Designing a minibinder against levodione reductase

The target is levodione reductase, a bacterial enzyme. Its binding site combines loops and helices, with hydrophobic patches bordered by charged side chains. Nothing here comes from a binding experiment: all structures and outcomes are computed predictions.

Target sequence: MKVVFVSGGSKGIGLASVLRFVELGYQVVTCSREPAVWGDVLSQHPELHAVDYVQADLSKEEAVSQLFVYIEKQYGKLDIAINNASPLLASKGRFESVSVDALKETMLNDYWSYALCLKYELALMSAGASVVNISSVNGLRPTPNAAMYSSAKHGLEGLTRSVALEAIEKGVRVNGVAPGVTWTPRWQERQRETPRIKEEVADVVPIKRFAEAEEIVGAIEFLSSDKANYIVGHTLVVDGGISLV

Starting binder, 65 residues: SDKKAELFAKLLKNSDDWDRDEFYNLLFLFRIYLKSKGLTDEEVDAVIDALFSDDSDDLEFFKRN

Backbone model:
Amino acid sequence: MKVVFVSGGSKGIGLASVLRFVELGYQVVTCSREPAVWGDVLSQHPELHAVDYVQADLSKEEAVSQLFVYIEKQYGKLDIAINNASPLLASKGRFESVSVDALKETMLNDYWSYALCLKYELALMSAGASVVNISSVNGLRPTPNAAMYSSAKHGLEGLTRSVALEAIEKGVRVNGVAPGVTWTPRWQERQRETPRIKEEVADVVPIKRFAEAEEIVGAIEFLSSDKANYIVGHTLVVDGGISLV
Amino acid sequence: SDKKAELFAKLLKNSDDWDRDEFYNLLFLFRIYLKSKGLTDEEVDAVIDALFSDDSDDLEFFKRN
Repeated sequence: MKVVFVSGGSKGIGLASVLRFVELGYQVVTCSREPAVWGDVLSQHPELHAVDYVQADLSKEEAVSQLFVYIEKQYGKLDIAINNASPLLASKGRFESVSVDALKETMLNDYWSYALCLKYELALMSAGASVVNISSVNGLRPTPNAAMYSSAKHGLEGLTRSVALEAIEKGVRVNGVAPGVTWTPRWQERQRETPRIKEEVADVVPIKRFAEAEEIVGAIEFLSSDKANYIVGHTLVVDGGISLV
Repeated sequence: SDKKAELFAKLLKNSDDWDRDEFYNLLFLFRIYLKSKGLTDEEVDAVIDALFSDDSDDLEFFKRN
């Protein structure tokens, strides 16, 4: 049985990924910070009962190490890894006005945690395995008032490319997906309060709609499949055109 | 006044419970919207700077203006 790890699998694109890989017959391992949120997921999606959920704060080096020791002990391998965790907002504003603690937190969560996961994922992978890093259009284009977040995502692009070259010798591919605005349960909650929010925000997107989470997962699945065997170190932009304008 | 700009500003200002990937993609989109209304990069930056200059949800240790 093939084993898939999804970081941040209790919400949004992560949850959509978990749902899809369970449907495809994979053994899925996922993690997040809050077990209660995963409990809510199970109540809504009882088909996920066989998913191996681990509570972990991926900004903590020891927690990452212990998670991958657990995966090795339980499964002995990893076939696909989706690095997706996206914690709550910790900083915004002009670079010199953001606190030092918020800048550090951003690098720990949006860069360092991804680098650590990638290190341990590759150690468990052999020929035919693949990694997909969830990037951002903010990692491909500059975004004032988001300088450290954008820097972390730009750094992830560099890491993706460098590690992808190293991984070739063991038959492992490393790629990324850069999503645009995606319709999620959080957005549905906002819609109940502001009924036209979906239409008003979507109108700014060149394709005139949000992505569905399943459309982002389609790109993840493609990059993870044998159909993408010649794609190495590439970040596939799935954003409805927002990065082109 | 521009009601769409007000909607985006409200969403971005009241952001304590956002995943950061969602937040920053919305910010990216708002910058696109403002440019589509004819604002220069400098004018867009000024709008966003003003939006985030309210420190109600922010810096505990040090503030600079």

Each step applies swaps to the current lead, the best design so far. Swapped residues are the binder's, and their partners are the target's.

Step 1. Q: F23 rests against target L89 and K92, R31 against P144, and L59 has no lasting partner. What follows from F23->Y, R31->Q and L59->F? A: The modelled interaction gets weaker. Y23 keeps both partners, Q31 hydrogen-bonds to the P144 backbone and F59 stays uninvolved, so the contacts leave the decline unexplained.

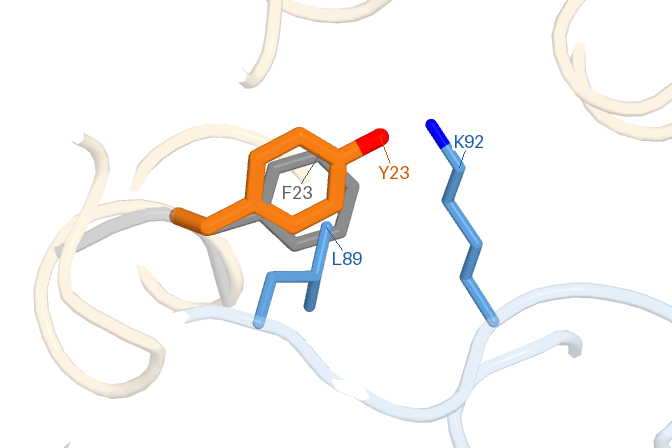
F23->Y beside target L89 and K92, with the old side chain gray, the new one orange and target residues blue. Here and below, any dashes link polar atoms that lie close in one sampled model; the description keeps to bonds found in a majority of the models.

Step 2. Q: L26 touches target W187, while F52 lies against K92, G93 and N145. How do L26->A and F52->Y fare? A: They weaken the modelled interaction. A26 still reaches W187, but Y52 loses N145. The added hydroxyl may fit poorly, or alanine may fill too little space.

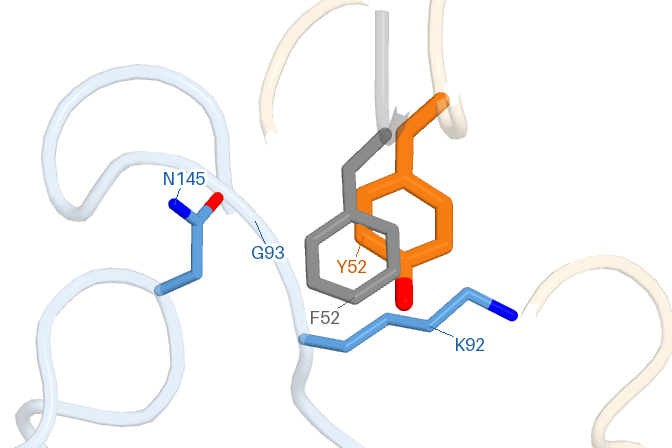
F52->Y with target K92, G93 and N145.

Step 3. Q: L27 meets target T143, and F28 contacts V137, N138, R141, I242 and S243. What about L27->F with F28->E? A: A weaker modelled interaction results. F27 keeps T143, while E28 retains only R141, through a salt bridge. A charge may be costly beside this partly hydrophobic patch.

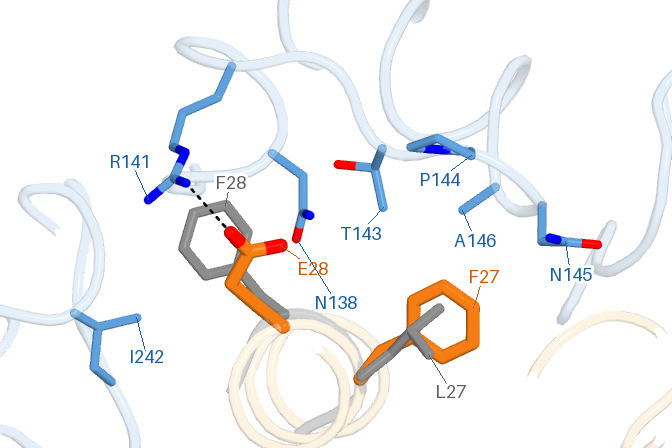
F28->E and L27->F near target N138, R141, T143 and I242.

Step 4. Q: L11 touches target W187 and I197. W18 touches W187 and R190 and bonds to L89, backbone to backbone. L29 sits among V181, V204, V205 and I242. What do L11->D, W18->E and L29->Y do? A: The modelled interaction gets much weaker, and the binder cannot be placed reliably. Two new charges and a bulky ring plausibly disrupt hydrophobic packing.

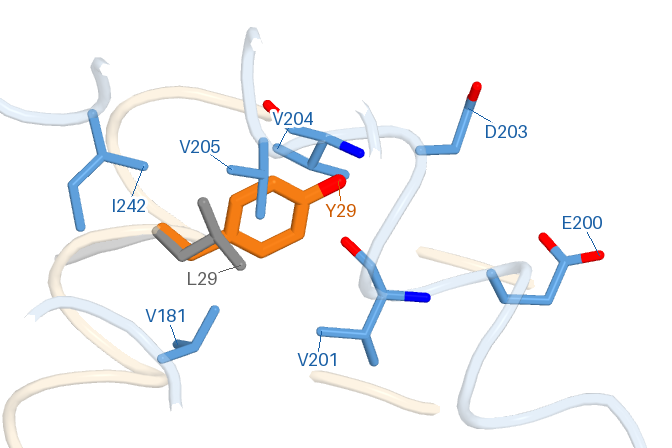
L29->Y, overlaid on the earlier design's pose, near target V181, V204, V205 and I242.

Step 5. Q: L11 leans on target W187 and I197, R31 on P144, and F52 on K92, G93 and N145. Where do L11->F, R31->H and F52->L take us? A: To a much weaker modelled interaction. F11 trades W187 for R190, H31 keeps P144, and L52 loses G93. A flat ring may cover that glycine better than leucine does.

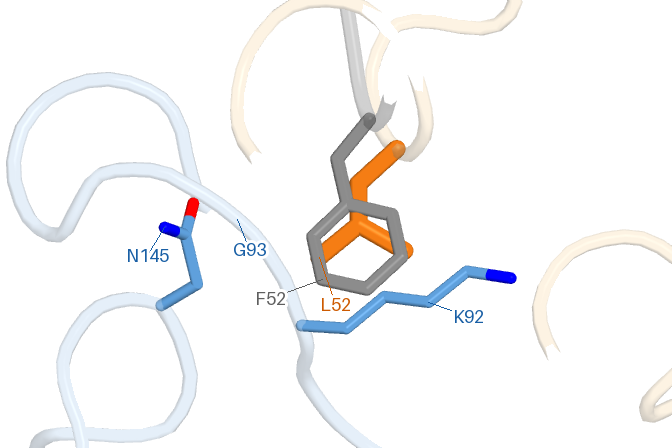
F52->L with target K92, G93 and N145.

Step 6. Q: D19 touches target S86. R20 bonds along S86 to L88 and forms salt bridges with E105 and D110. N25 hydrogen-bonds to S136, N138, P179 and G180. What comes of D19->E, R20->S and N25->F? A: The modelled interaction is essentially unchanged, and the current lead stays. E19 pairs with target K11 and R33, S20 bonds to P87 and D110, and F25 settles against V137, G180, V181 and I242. Gains may offset the lost polar contacts.

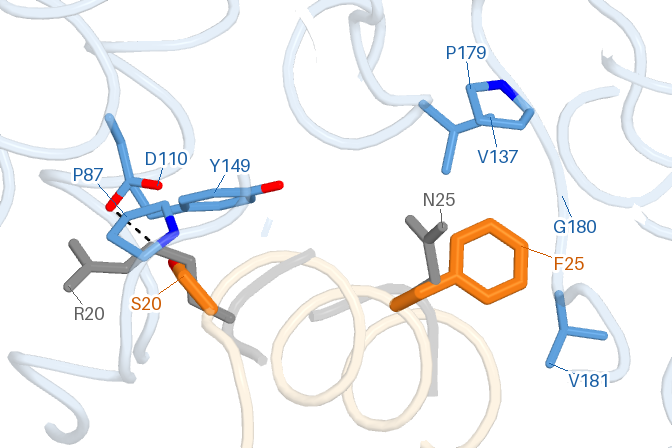
R20->S and N25->F near target P87, D110, V137, G180 and V181.

Step 7. Q: W18 lies against target W187 and R190, and R20 pairs with E105 and D110. What happens with W18->M and R20->D? A: The modelled interaction gets stronger, and both swaps enter the current lead. M18 keeps R190. D20 bonds to S86 and the P87 backbone and touches L89 and Y149, despite the like charge of nearby D110. Smaller side chains may seat more easily here, though neither swap is tested alone.

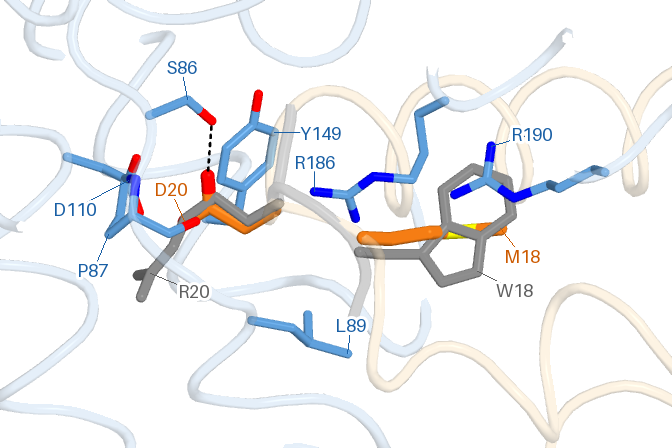
R20->D and W18->M near target P87, L89, D110, Y149 and R190.

Step 8. Q: E22 now engages target W187 and R190, F23 touches L89 and K92, and F28 spans the patch around N138. What is the effect of E22->D, F23->A and F28->N? A: The modelled interaction strengthens, and all three carry forward in the current lead. D22 keeps its bonds and nestles against W187, A23 retains L89, and N28 hydrogen-bonds to N138. Binder K13 and D16 gain target K92, and D19 gains K11. Shedding bulk may let these polar contacts form.

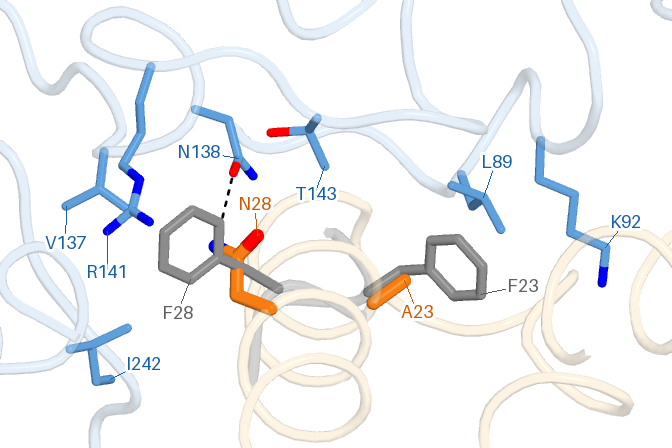
F28->N and F23->A near target L89, K92, V137 and N138.

Step 9. Q: S15 hydrogen-bonds to target K92, and L29 lies among V181, V204, V205 and I242. How do S15->L and L29->M turn out? A: The modelled interaction gets much weaker. L15 touches L89 instead, M29 exchanges V205 for V201, and binder L12, K13 and D16 all lose their bonds to K92. The serine hydroxyl may help organize that network.

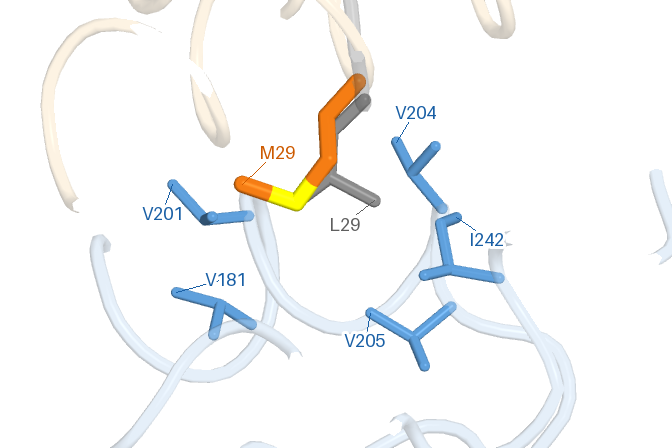
L29->M among target V181, V201, V204, V205 and I242.

Step 10. Q: I32 touches target V204, I242 and V245, and F52 covers K92, G93 and N145. What do I32->L and F52->H bring? A: A weaker modelled interaction. H52 keeps its partners, but L32 holds only V245. Isoleucine's branching may suit this patch better, although the more polar histidine could also contribute.

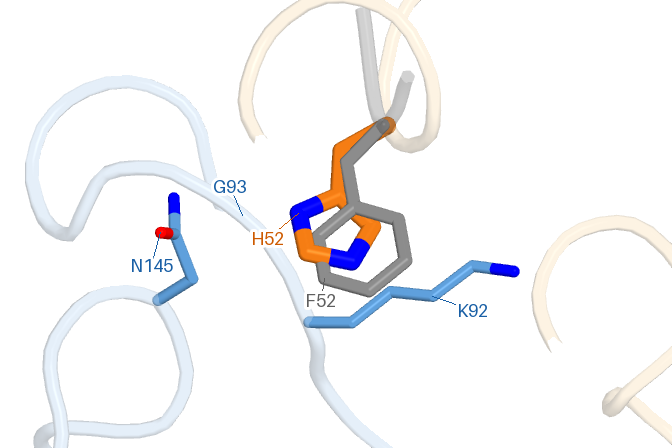
F52->H with target K92, G93 and N145.

Step 11. Q: F8 rests on target V201 and V204, D19 pairs with K11, and D22 engages W187 and R190. What follows F8->S, D19->E and D22->E? A: The modelled interaction weakens greatly, with no dependable placement of the binder. Both glutamates have appeared separately in well-placed designs, so losing the hydrophobic ring at position 8 is the likeliest cause.

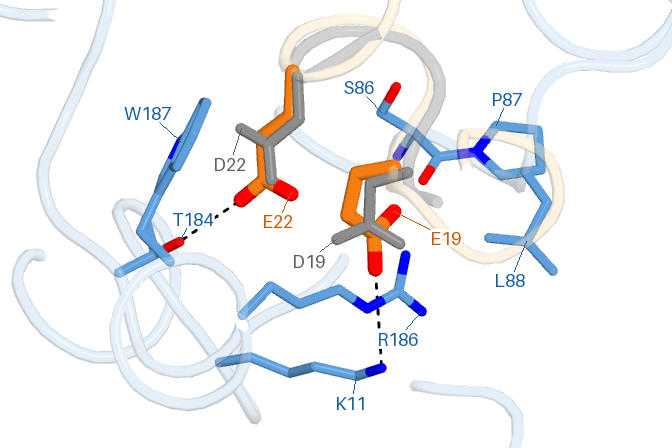
D19->E and D22->E near target K11, S86, R186 and W187.

Step 12. Q: K4 forms salt bridges with target E200 and D203, and D20 touches P87, L89 and Y149 near D110. How about K4->R and D20->Q? A: The modelled interaction comes out weaker. R4 keeps both bridges but loses a hydrogen bond to the E200 backbone. Q20 bonds to D110, while binder Y24 loses S91. Relieving the like charge may not repay those losses.

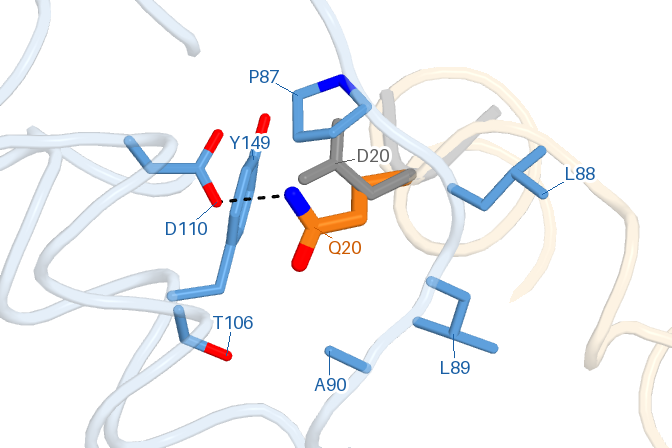
D20->Q near target P87, L89, D110 and Y149.

Step 13. Q: M18 touches target R190 and has regained the backbone bond to L89, while D19 pairs with K11. What do M18->L and D19->H change? A: They make the modelled interaction weaker. L18 preserves both contacts. H19 bonds to the S86 backbone and touches P87, L88 and R186, but gives up the salt bridge, which may matter more.

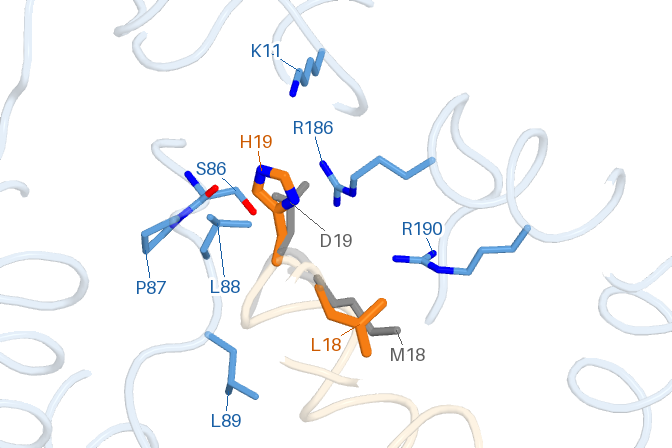
D19->H and M18->L near target K11, S86, L89 and R190.

Step 14. Q: L27 only grazes target T143 to A146, while F52 covers K92, G93 and N145. What results from L27->A and F52->E? A: The modelled interaction gets much weaker. A27 has no lasting partner, and E52 keeps only G93, bonding to its backbone. A carboxylate probably cannot replace the ring's broad surface.

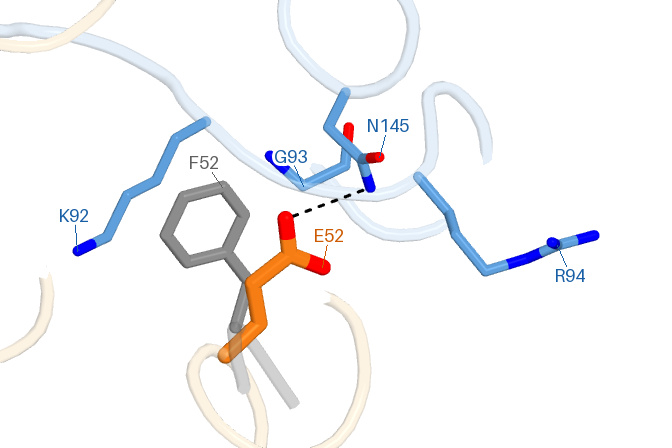
F52->E near target K92, G93, R94 and N145.

Step 15. Q: D20 bonds to the backbone of target P87, A23 touches L89, and F52 spans K92, G93 and N145. How do D20->F, A23->I and F52->T play out? A: The modelled interaction is far weaker. F20 lies along P87 to A90 without the backbone bond, I23 just brushes A90 and K92, and T52 keeps only K92. Bulk at 20 and 23 may crowd the target loop while threonine covers too little.

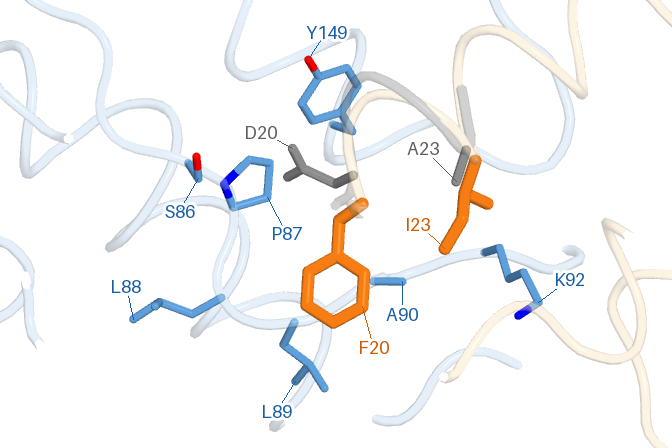
D20->F and A23->I near target P87, L89, A90 and K92.

Step 16. Q: K4 pairs with target E200 and D203, and N25 touches G180 and V181, bonding to the G180 backbone. What happens after K4->E and N25->L? A: The modelled interaction weakens. E4 loses both bridges and faces the like charge of D203, while L25 keeps the packing without the bond. Since hydrophobic F25 was tolerated in step 6, charge reversal seems the likelier cause.

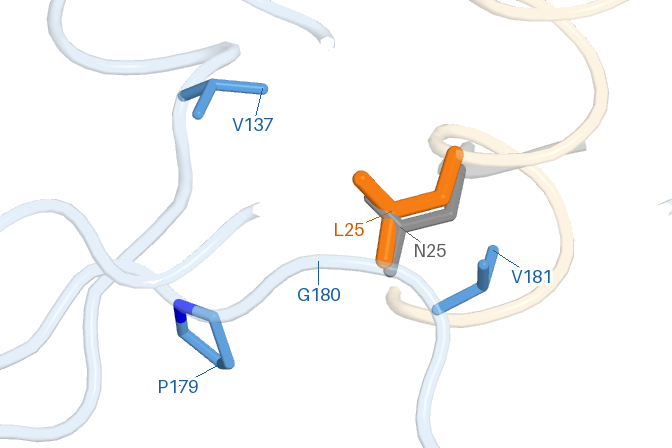
N25->L near target V137, P179, G180 and V181.

Step 17. Q: I32 contacts target V204, I242 and V245, and F52 contacts K92, G93 and N145. What do I32->E and F52->A produce? A: A much weaker modelled interaction. E32 keeps only V245, and A52 scarcely reaches G93. Both positions probably suffer from lost hydrophobic cover.

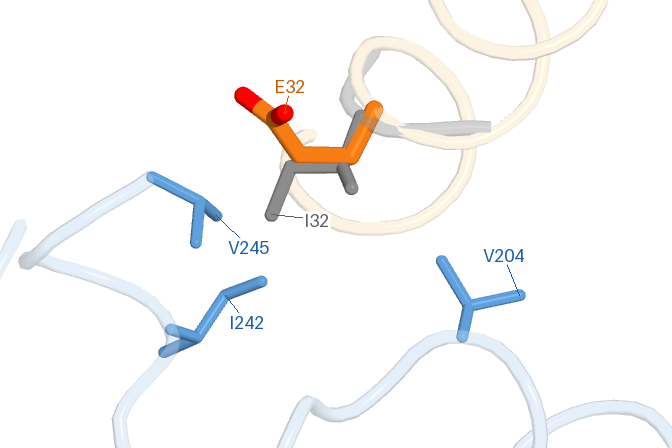
I32->E beside target V204, I242 and V245.

The best design overall comes from step 8 and carries W18->M, R20->D, E22->D, F23->A and F28->N. Its modelled interaction is much stronger than the starting binder's, and its interface is predicted with confidence.

Final sequence: SDKKAELFAKLLKNSDDMDDDDAYNLLNLFRIYLKSKGLTDEEVDAVIDALFSDDSDDLEFFKRN

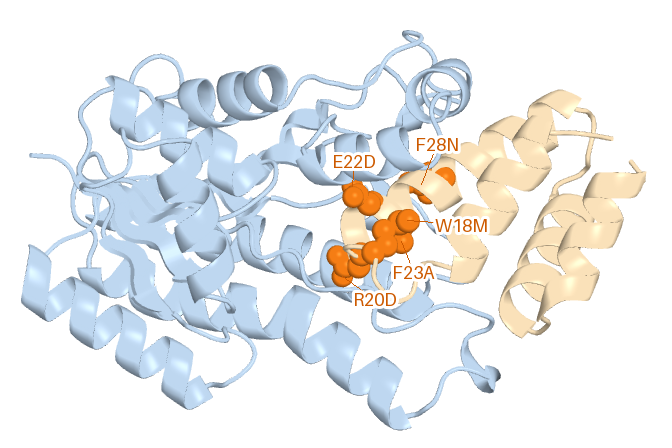
The final complex, with the target pale blue, the binder pale orange and side chains that differ from the start as orange spheres.

What does this target want? Swaps always came in groups, so preferences at single positions are inferences. The predictions favor hydrophobic binder residues F8, L11, L29 and I32 against target V181, I197, V201, V204, V205, I242 and V245. They also favor phenylalanine at binder position 52, over target K92, G93 and N145.

Around that packing, they favor complementary charges: binder K4 by target E200 and D203, D19 by K11, D22 by R190, and D16 by K92, supported by the hydroxyl of binder S15. Binder Y24 stays against target L89, A146 and Y149 in the final design, but is never swapped. Flexible M18 and compact D20, A23 and N28 are favored in combination, even though larger residues there touch more of the target.

The predictions argue against charges on the hydrophobic patches, an acid at binder position 4, bulk at 20 and 23, and losing the phenylalanines at 8 and 52.